The nanobody covered a patch of pseudouridine synthase made of several loops and an adjoining helical stretch, where hydrophobic side chains and exposed backbone lay among charged residues. All structures were computed, and every change in binding reflects a prediction about the modelled interface rather than a measurement.

Target sequence: MRLNVFISSTGICSRREADRLILEGKVKVNGVLAGVGTQVSEEDHVEVEGRHIKKRVPNVYIALNKPVGITCTTERHIKGNIIDFVNHPYRIFPVGRLDKDSEGLIILTNDGGIVNEVLREENAHEKEYLVQVNRPVTPEFVKAMSNGIRIYNPVRKQHTKTKPCKVVRVSEYGFRIVLSQGLNRQIRRMCEAMGYEVIKLKRTRIMSLRLGDLRVGQWRPLTKEEIAELRHGQLSAPGATKSDAAKHKGGRKK

Starting nanobody: EVQLVESGGGLVQPGRSLTLSCAASGFTVSDYLMGWYRQAPGKQRELVAAIFYGNIYYADSVKGRFTISRDNAKNSIYLQMNSLRPEDTALYYCARFGASDDDPNFFYWGQGTQVTVSS

Residues are numbered sequentially along each chain, not by an antibody scheme. At the start, the binder's CDR1 lay against target T74 and E75, while CDR2 covered target R91 to F93 and the helical G112 and G113. CDR3 reached target G96, R97, D99, K100, V115, L119 and V155. Every mutation was in the binder, and each mutant was compared with its parent, the best design up to that point.

## Mutant 1: F52W

F52W ranked far worse than the parent and was dropped. In CDR2, F52 had rested against target T74, R91, I92 and F93, whereas the tryptophan mutant could not be placed reliably on the target. The larger ring may not have fitted this site, although without a dependable pose that remained an inference.

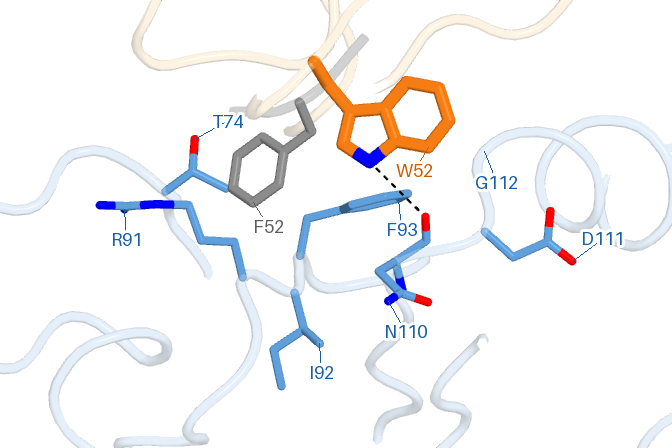
F52W, with the old side chain in gray, the new one in orange and target residues, including T74, R91, I92 and F93, in blue. Dashes in these pictures mark polar contacts in a single prediction; the text goes by what most predictions agree on, which may be fewer bonds.

## Mutant 2: G54A

G54A gave a better predicted binder and became the parent. The CDR2 glycine had only grazed target E42 and E43, and alanine was just as marginal beside target E42, H52 and K54. These contacts did not explain the gain. Alanine allows fewer backbone conformations than glycine, so it may have steadied the loop.

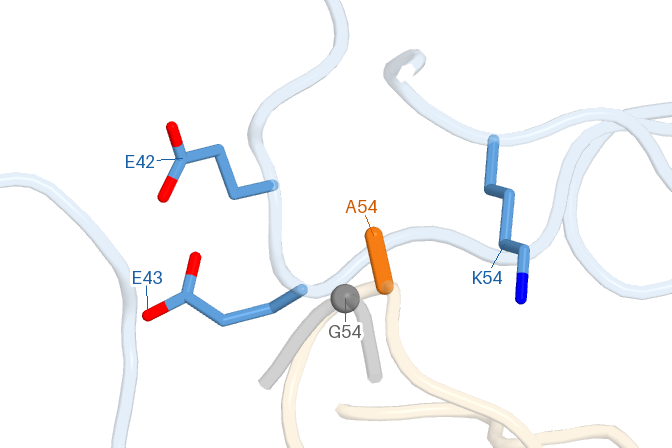
G54A near target E42, E43 and K54.

## Mutant 3: F97Y+D101E

F97Y+D101E was predicted to stabilize the complex greatly, and both CDR3 mutations were carried forward. Binder F97 had touched target V115 and L119. Tyrosine kept those contacts, added target F93 and hydrogen-bonded to the backbone of target P94 and G96. Binder D101 had lain against target T71 and K100, while the longer glutamate met T71 and I78 and formed a salt bridge with K100.

The pose shifted, and the backbone of binder A99 gained a hydrogen bond to target T73. Tyrosine plausibly suited a hydrophobic site edged by free backbone groups, and glutamate offered more reach toward the lysine, but neither mutation was tested alone.

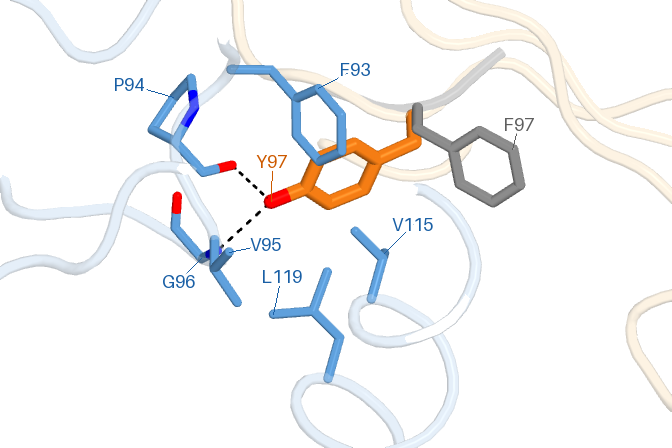
F97Y among target F93, P94, G96, V115 and L119.

## Mutant 4: Y57K

With Y57K, the design ranked far worse, so the parent stood. The CDR2 tyrosine had lain over target G112 and G113, and lysine instead formed a salt bridge with target D111. Binder N55 gained a hydrogen bond to the backbone of target N110, while binder A99 lost its bond to target T73. Glycines leave a helix surface open to a flat ring, and an exposed charge pair was apparently no substitute for that fit.

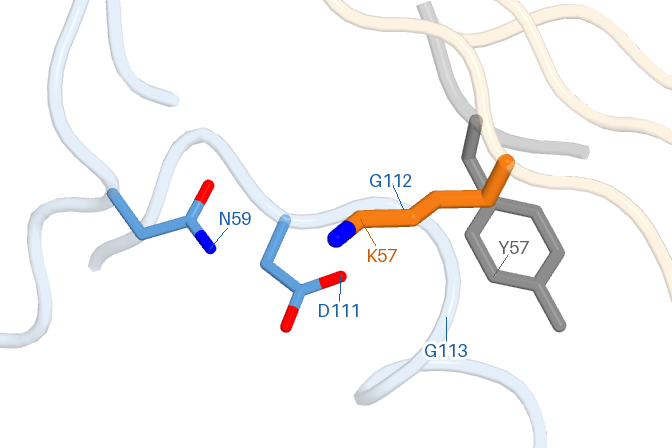
Y57K beside target N59, D111, G112 and G113.

## Mutant 5: Y57T

Y57T was a poorer predicted binder and was not kept. Where tyrosine had covered the two target glycines, threonine only brushed them and D111, probably because it was too short. In CDR3, binder P104 and N105 also lost their respective contacts with target P154 and V155.

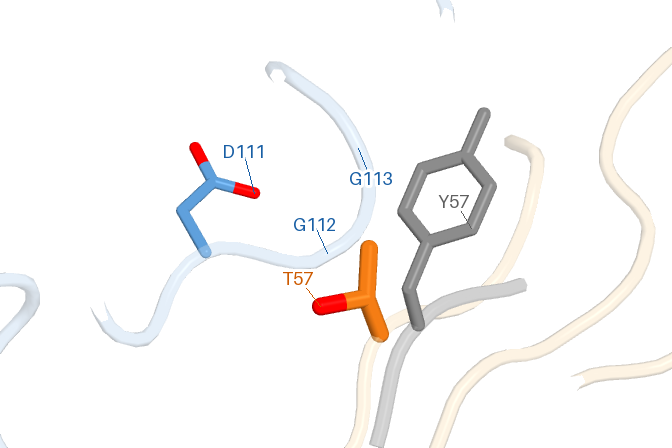
Y57T with target D111, G112 and G113.

## Mutant 6: F52M

F52M was predicted to destabilize the complex severely, and phenylalanine stayed. Its contacts with target T74 and R91 to F93 gave way to an uncertain binding mode. Methionine is hydrophobic and similar in volume, but it is flexible and has no flat face, which suggested that hydrophobicity alone was not enough here.

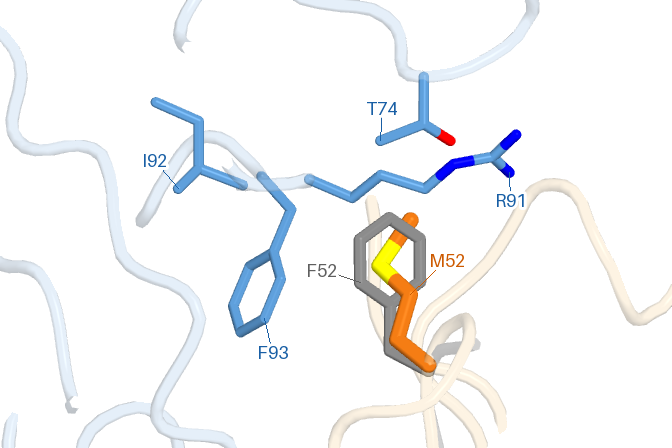
F52M alongside target T74, R91, I92 and F93.

## Mutant 7: Y97S

Y97S ranked far below the parent and was discarded. Binder Y97 had combined packing against target F93, V115 and L119 with hydrogen bonds to the target backbone, and the serine mutant had no trustworthy pose. Serine retained a hydroxyl, but presumably could neither fill the hydrophobic site nor carry that group as far as target P94 and G96.

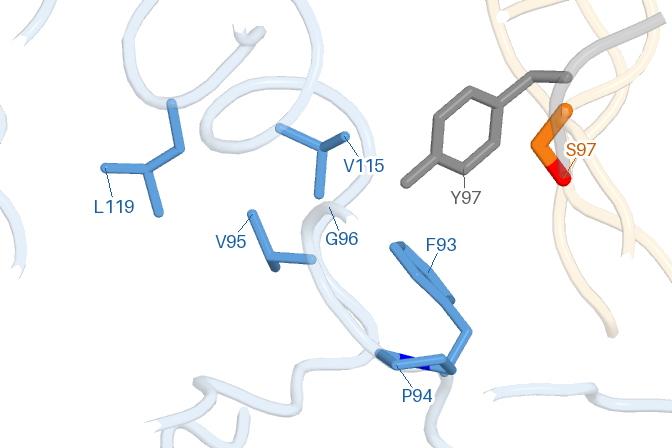
Y97S with target F93 to G96, V115 and L119.

## Mutant 8: F106S

F106S made a much poorer predicted binder, leaving the parent in place. This CDR3 phenylalanine had leaned on target R97 and L119, whereas serine found no lasting partner. The nanobody shifted, and the losses included the hydrogen bond from binder Y97 to target P94. A ring can pack against both leucine and the long side chain of arginine, and doing so probably helped hold CDR3 in position.

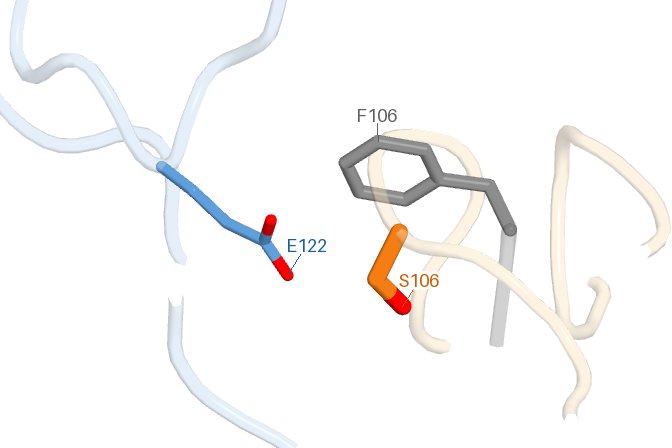
F106S near target E122, with the old binder laid onto the new pose.

## Mutant 9: F52E

F52E ranked far worse and was set aside. No reliable arrangement replaced the packing of phenylalanine on target T74 and R91 to F93. Although target R91 offered a possible charge partner, glutamate removed the ring and would have put a carboxylate beside target I92 and F93, where shedding its water was likely to be costly.

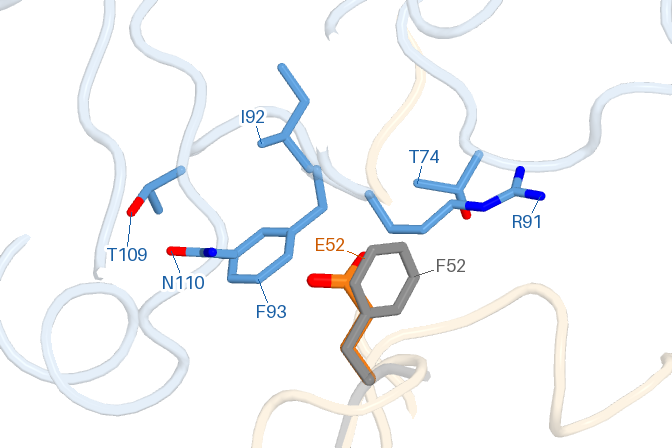
F52E laid onto the parent's pose, with target T74, R91 to F93, T109 and N110.

## Mutant 10: Y97N+A99L

Y97N+A99L was predicted to be strongly destabilizing, and neither mutation was kept. In the parent, binder Y97 had bridged the target's hydrophobic patch and loop backbone, and the backbone of binder A99 had bonded to target T73. The mutant's placement was too uncertain to assign contacts. Loss of the ring may have been sufficient, as with Y97S, but the effect of the bulkier leucine could not be separated.

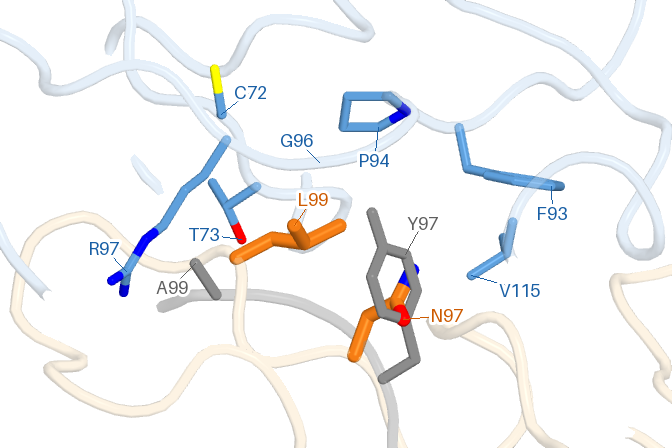
Y97N+A99L among target C72, T73, F93, P94, G96, R97 and V115.

## Mutant 11: F52L

F52L was a far poorer predicted binder, so the parent was unchanged. Leucine held on to target F93 and touched N110, but gave up T74, R91 and I92. In the shifted pose, binder D31 formed a salt bridge with target R91, while binder Y32 no longer packed against target E75. Taken with the tryptophan, methionine and glutamate mutants, this pointed to a site matched to the size and flatness of phenylalanine.

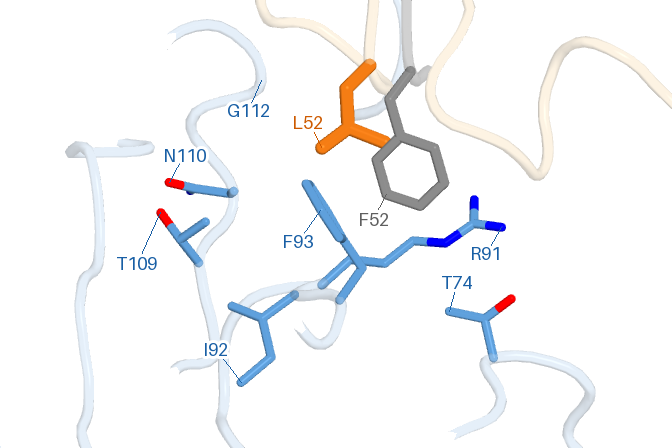
F52L with target T74, R91 to F93, N110 and G112.

## Mutant 12: Y57L+N105W

Y57L+N105W ranked much worse and went no further. Binder Y57 had covered target G112 and G113, and binder N105 had touched target V155, but the double mutant yielded no convincing pose. The other mutations at position 57 made loss of tyrosine a plausible cause. A bulky tryptophan in CDR3 might also have contributed, and the pair did not distinguish the two.

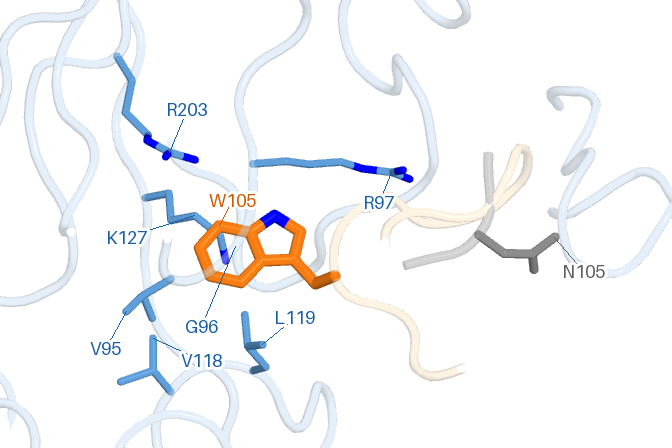
N105W laid onto the parent's pose, near target V95 to R97, V118, L119, K127 and R203.

## Mutant 13: D31R

D31R was predicted to destabilize the complex and was not retained. In CDR1, D31 had sat against target E75 and made a backbone hydrogen bond to target T74. Arginine could in principle have paired with E75, yet it made no persistent target contact, and neighbouring binder Y32 lost its packing on that glutamate. Local fit seemed to matter more than complementary charge, and new CDR3 contacts did not compensate.

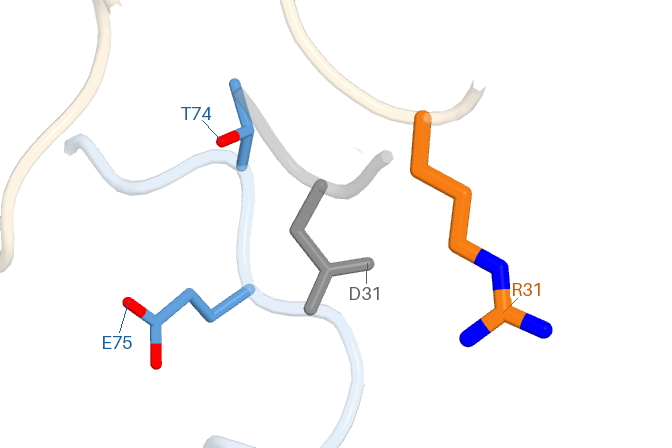
D31R beside target T74 and E75.

## Mutant 14: S100D

S100D produced a much poorer predicted binder, and serine remained. Binder S100 had only skimmed target T73 and E75, and aspartate made similarly faint contact with target C72 and R97. The pose moved, however, breaking the backbone hydrogen bonds from binder A99 to target T73 and from binder P104 to target R97. Another negative charge in an already acidic CDR3 may have changed how the loop sat.

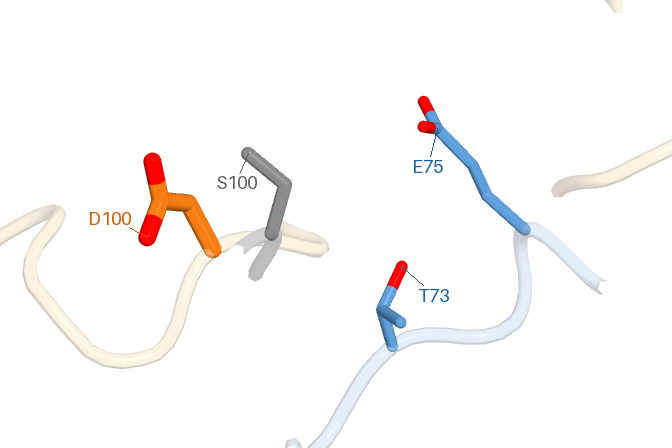
S100D near target T73 and E75.

## Mutant 15: G98N

G98N ranked better and was carried forward. Binder G98 had no regular target contact, and asparagine only just reached target R97. Around it, binder A99 met target P94, the backbone of binder S100 bonded to target R97, and binder N55 bonded to target N110. In exchange, binder F52, Y57 and A99 lost contacts with target T74, G112 and T73, respectively. The benefit was probably indirect, perhaps through the conformation of CDR3.

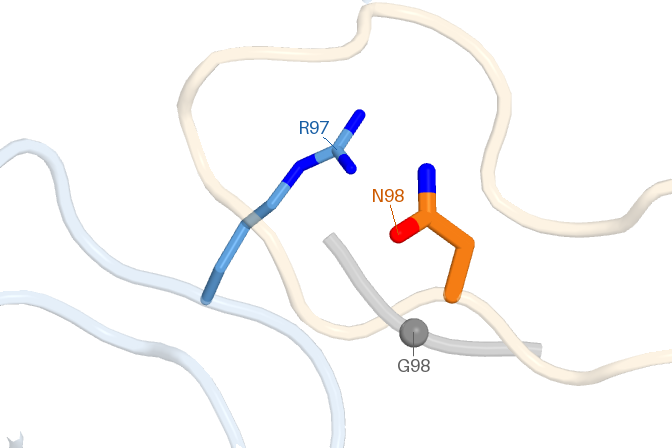
G98N next to target R97.

## Mutant 16: L33I

L33I was predicted to destabilize the complex markedly and was dropped. Leucine in CDR1 had spanned target F93, G112 and V115, while isoleucine reached only F93. Binder A50 also lost contact with target G112, as did binder Y97 with target F93. Moving the branch closer to the backbone apparently disturbed a closely fitted hydrophobic cluster, even with no change in volume.

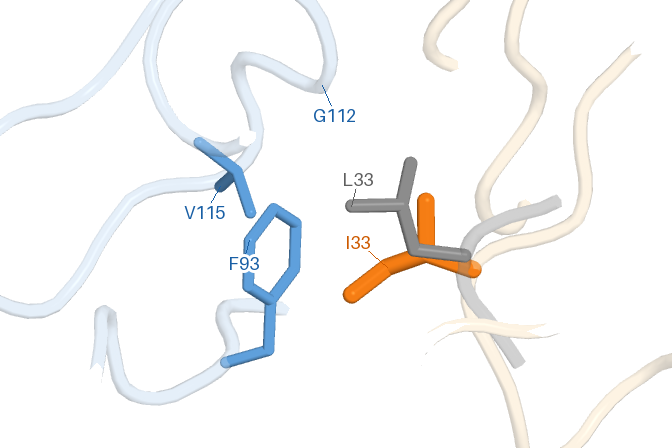
L33I with target F93, G112 and V115.

## The best design and what the target favored

The best design was mutant 15, which carried G54A+F97Y+G98N+D101E. It ranked far better than the start, and its interface was predicted with moderate confidence.

Final nanobody: EVQLVESGGGLVQPGRSLTLSCAASGFTVSDYLMGWYRQAPGKQRELVAAIFYANIYYADSVKGRFTISRDNAKNSIYLQMNSLRPEDTALYYCARYNASEDDPNFFYWGQGTQVTVSS

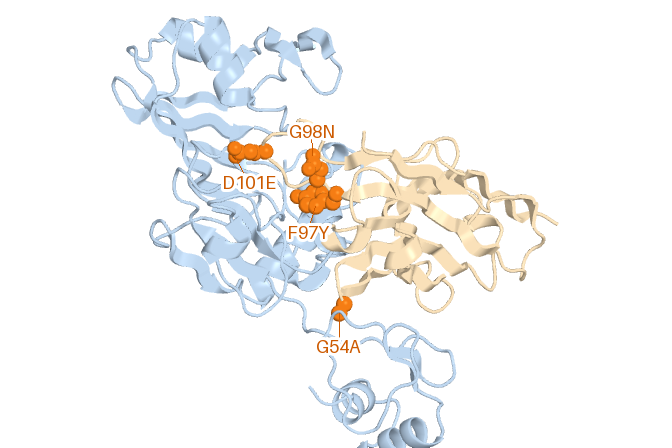
The final complex, with the target in pale blue, the binder in pale orange and side chains that differ from the start as orange spheres.

The predictions favored closely fitted hydrophobic contacts around target F93, V115 and L119. On the binder, that meant leucine at 33, phenylalanine at 52 and 106, and tyrosine at 57 against the glycines of the target helix. They also favored tyrosine at 97, which both packed and bonded to the target backbone, together with glutamate at 101 near target K100. At binder positions 54 and 98, alanine and asparagine ranked above glycine despite little direct contact.

The models argued against replacing the binder's interface rings with small, aliphatic or charged side chains, enlarging the ring at 52, or moving the branch at 33. They also disfavored arginine at 31, lysine at 57 and aspartate at 100, although each had an opposite charge nearby on the target. On this surface, predicted binding appeared to depend more on preserving shape and packing than on adding a charge pair.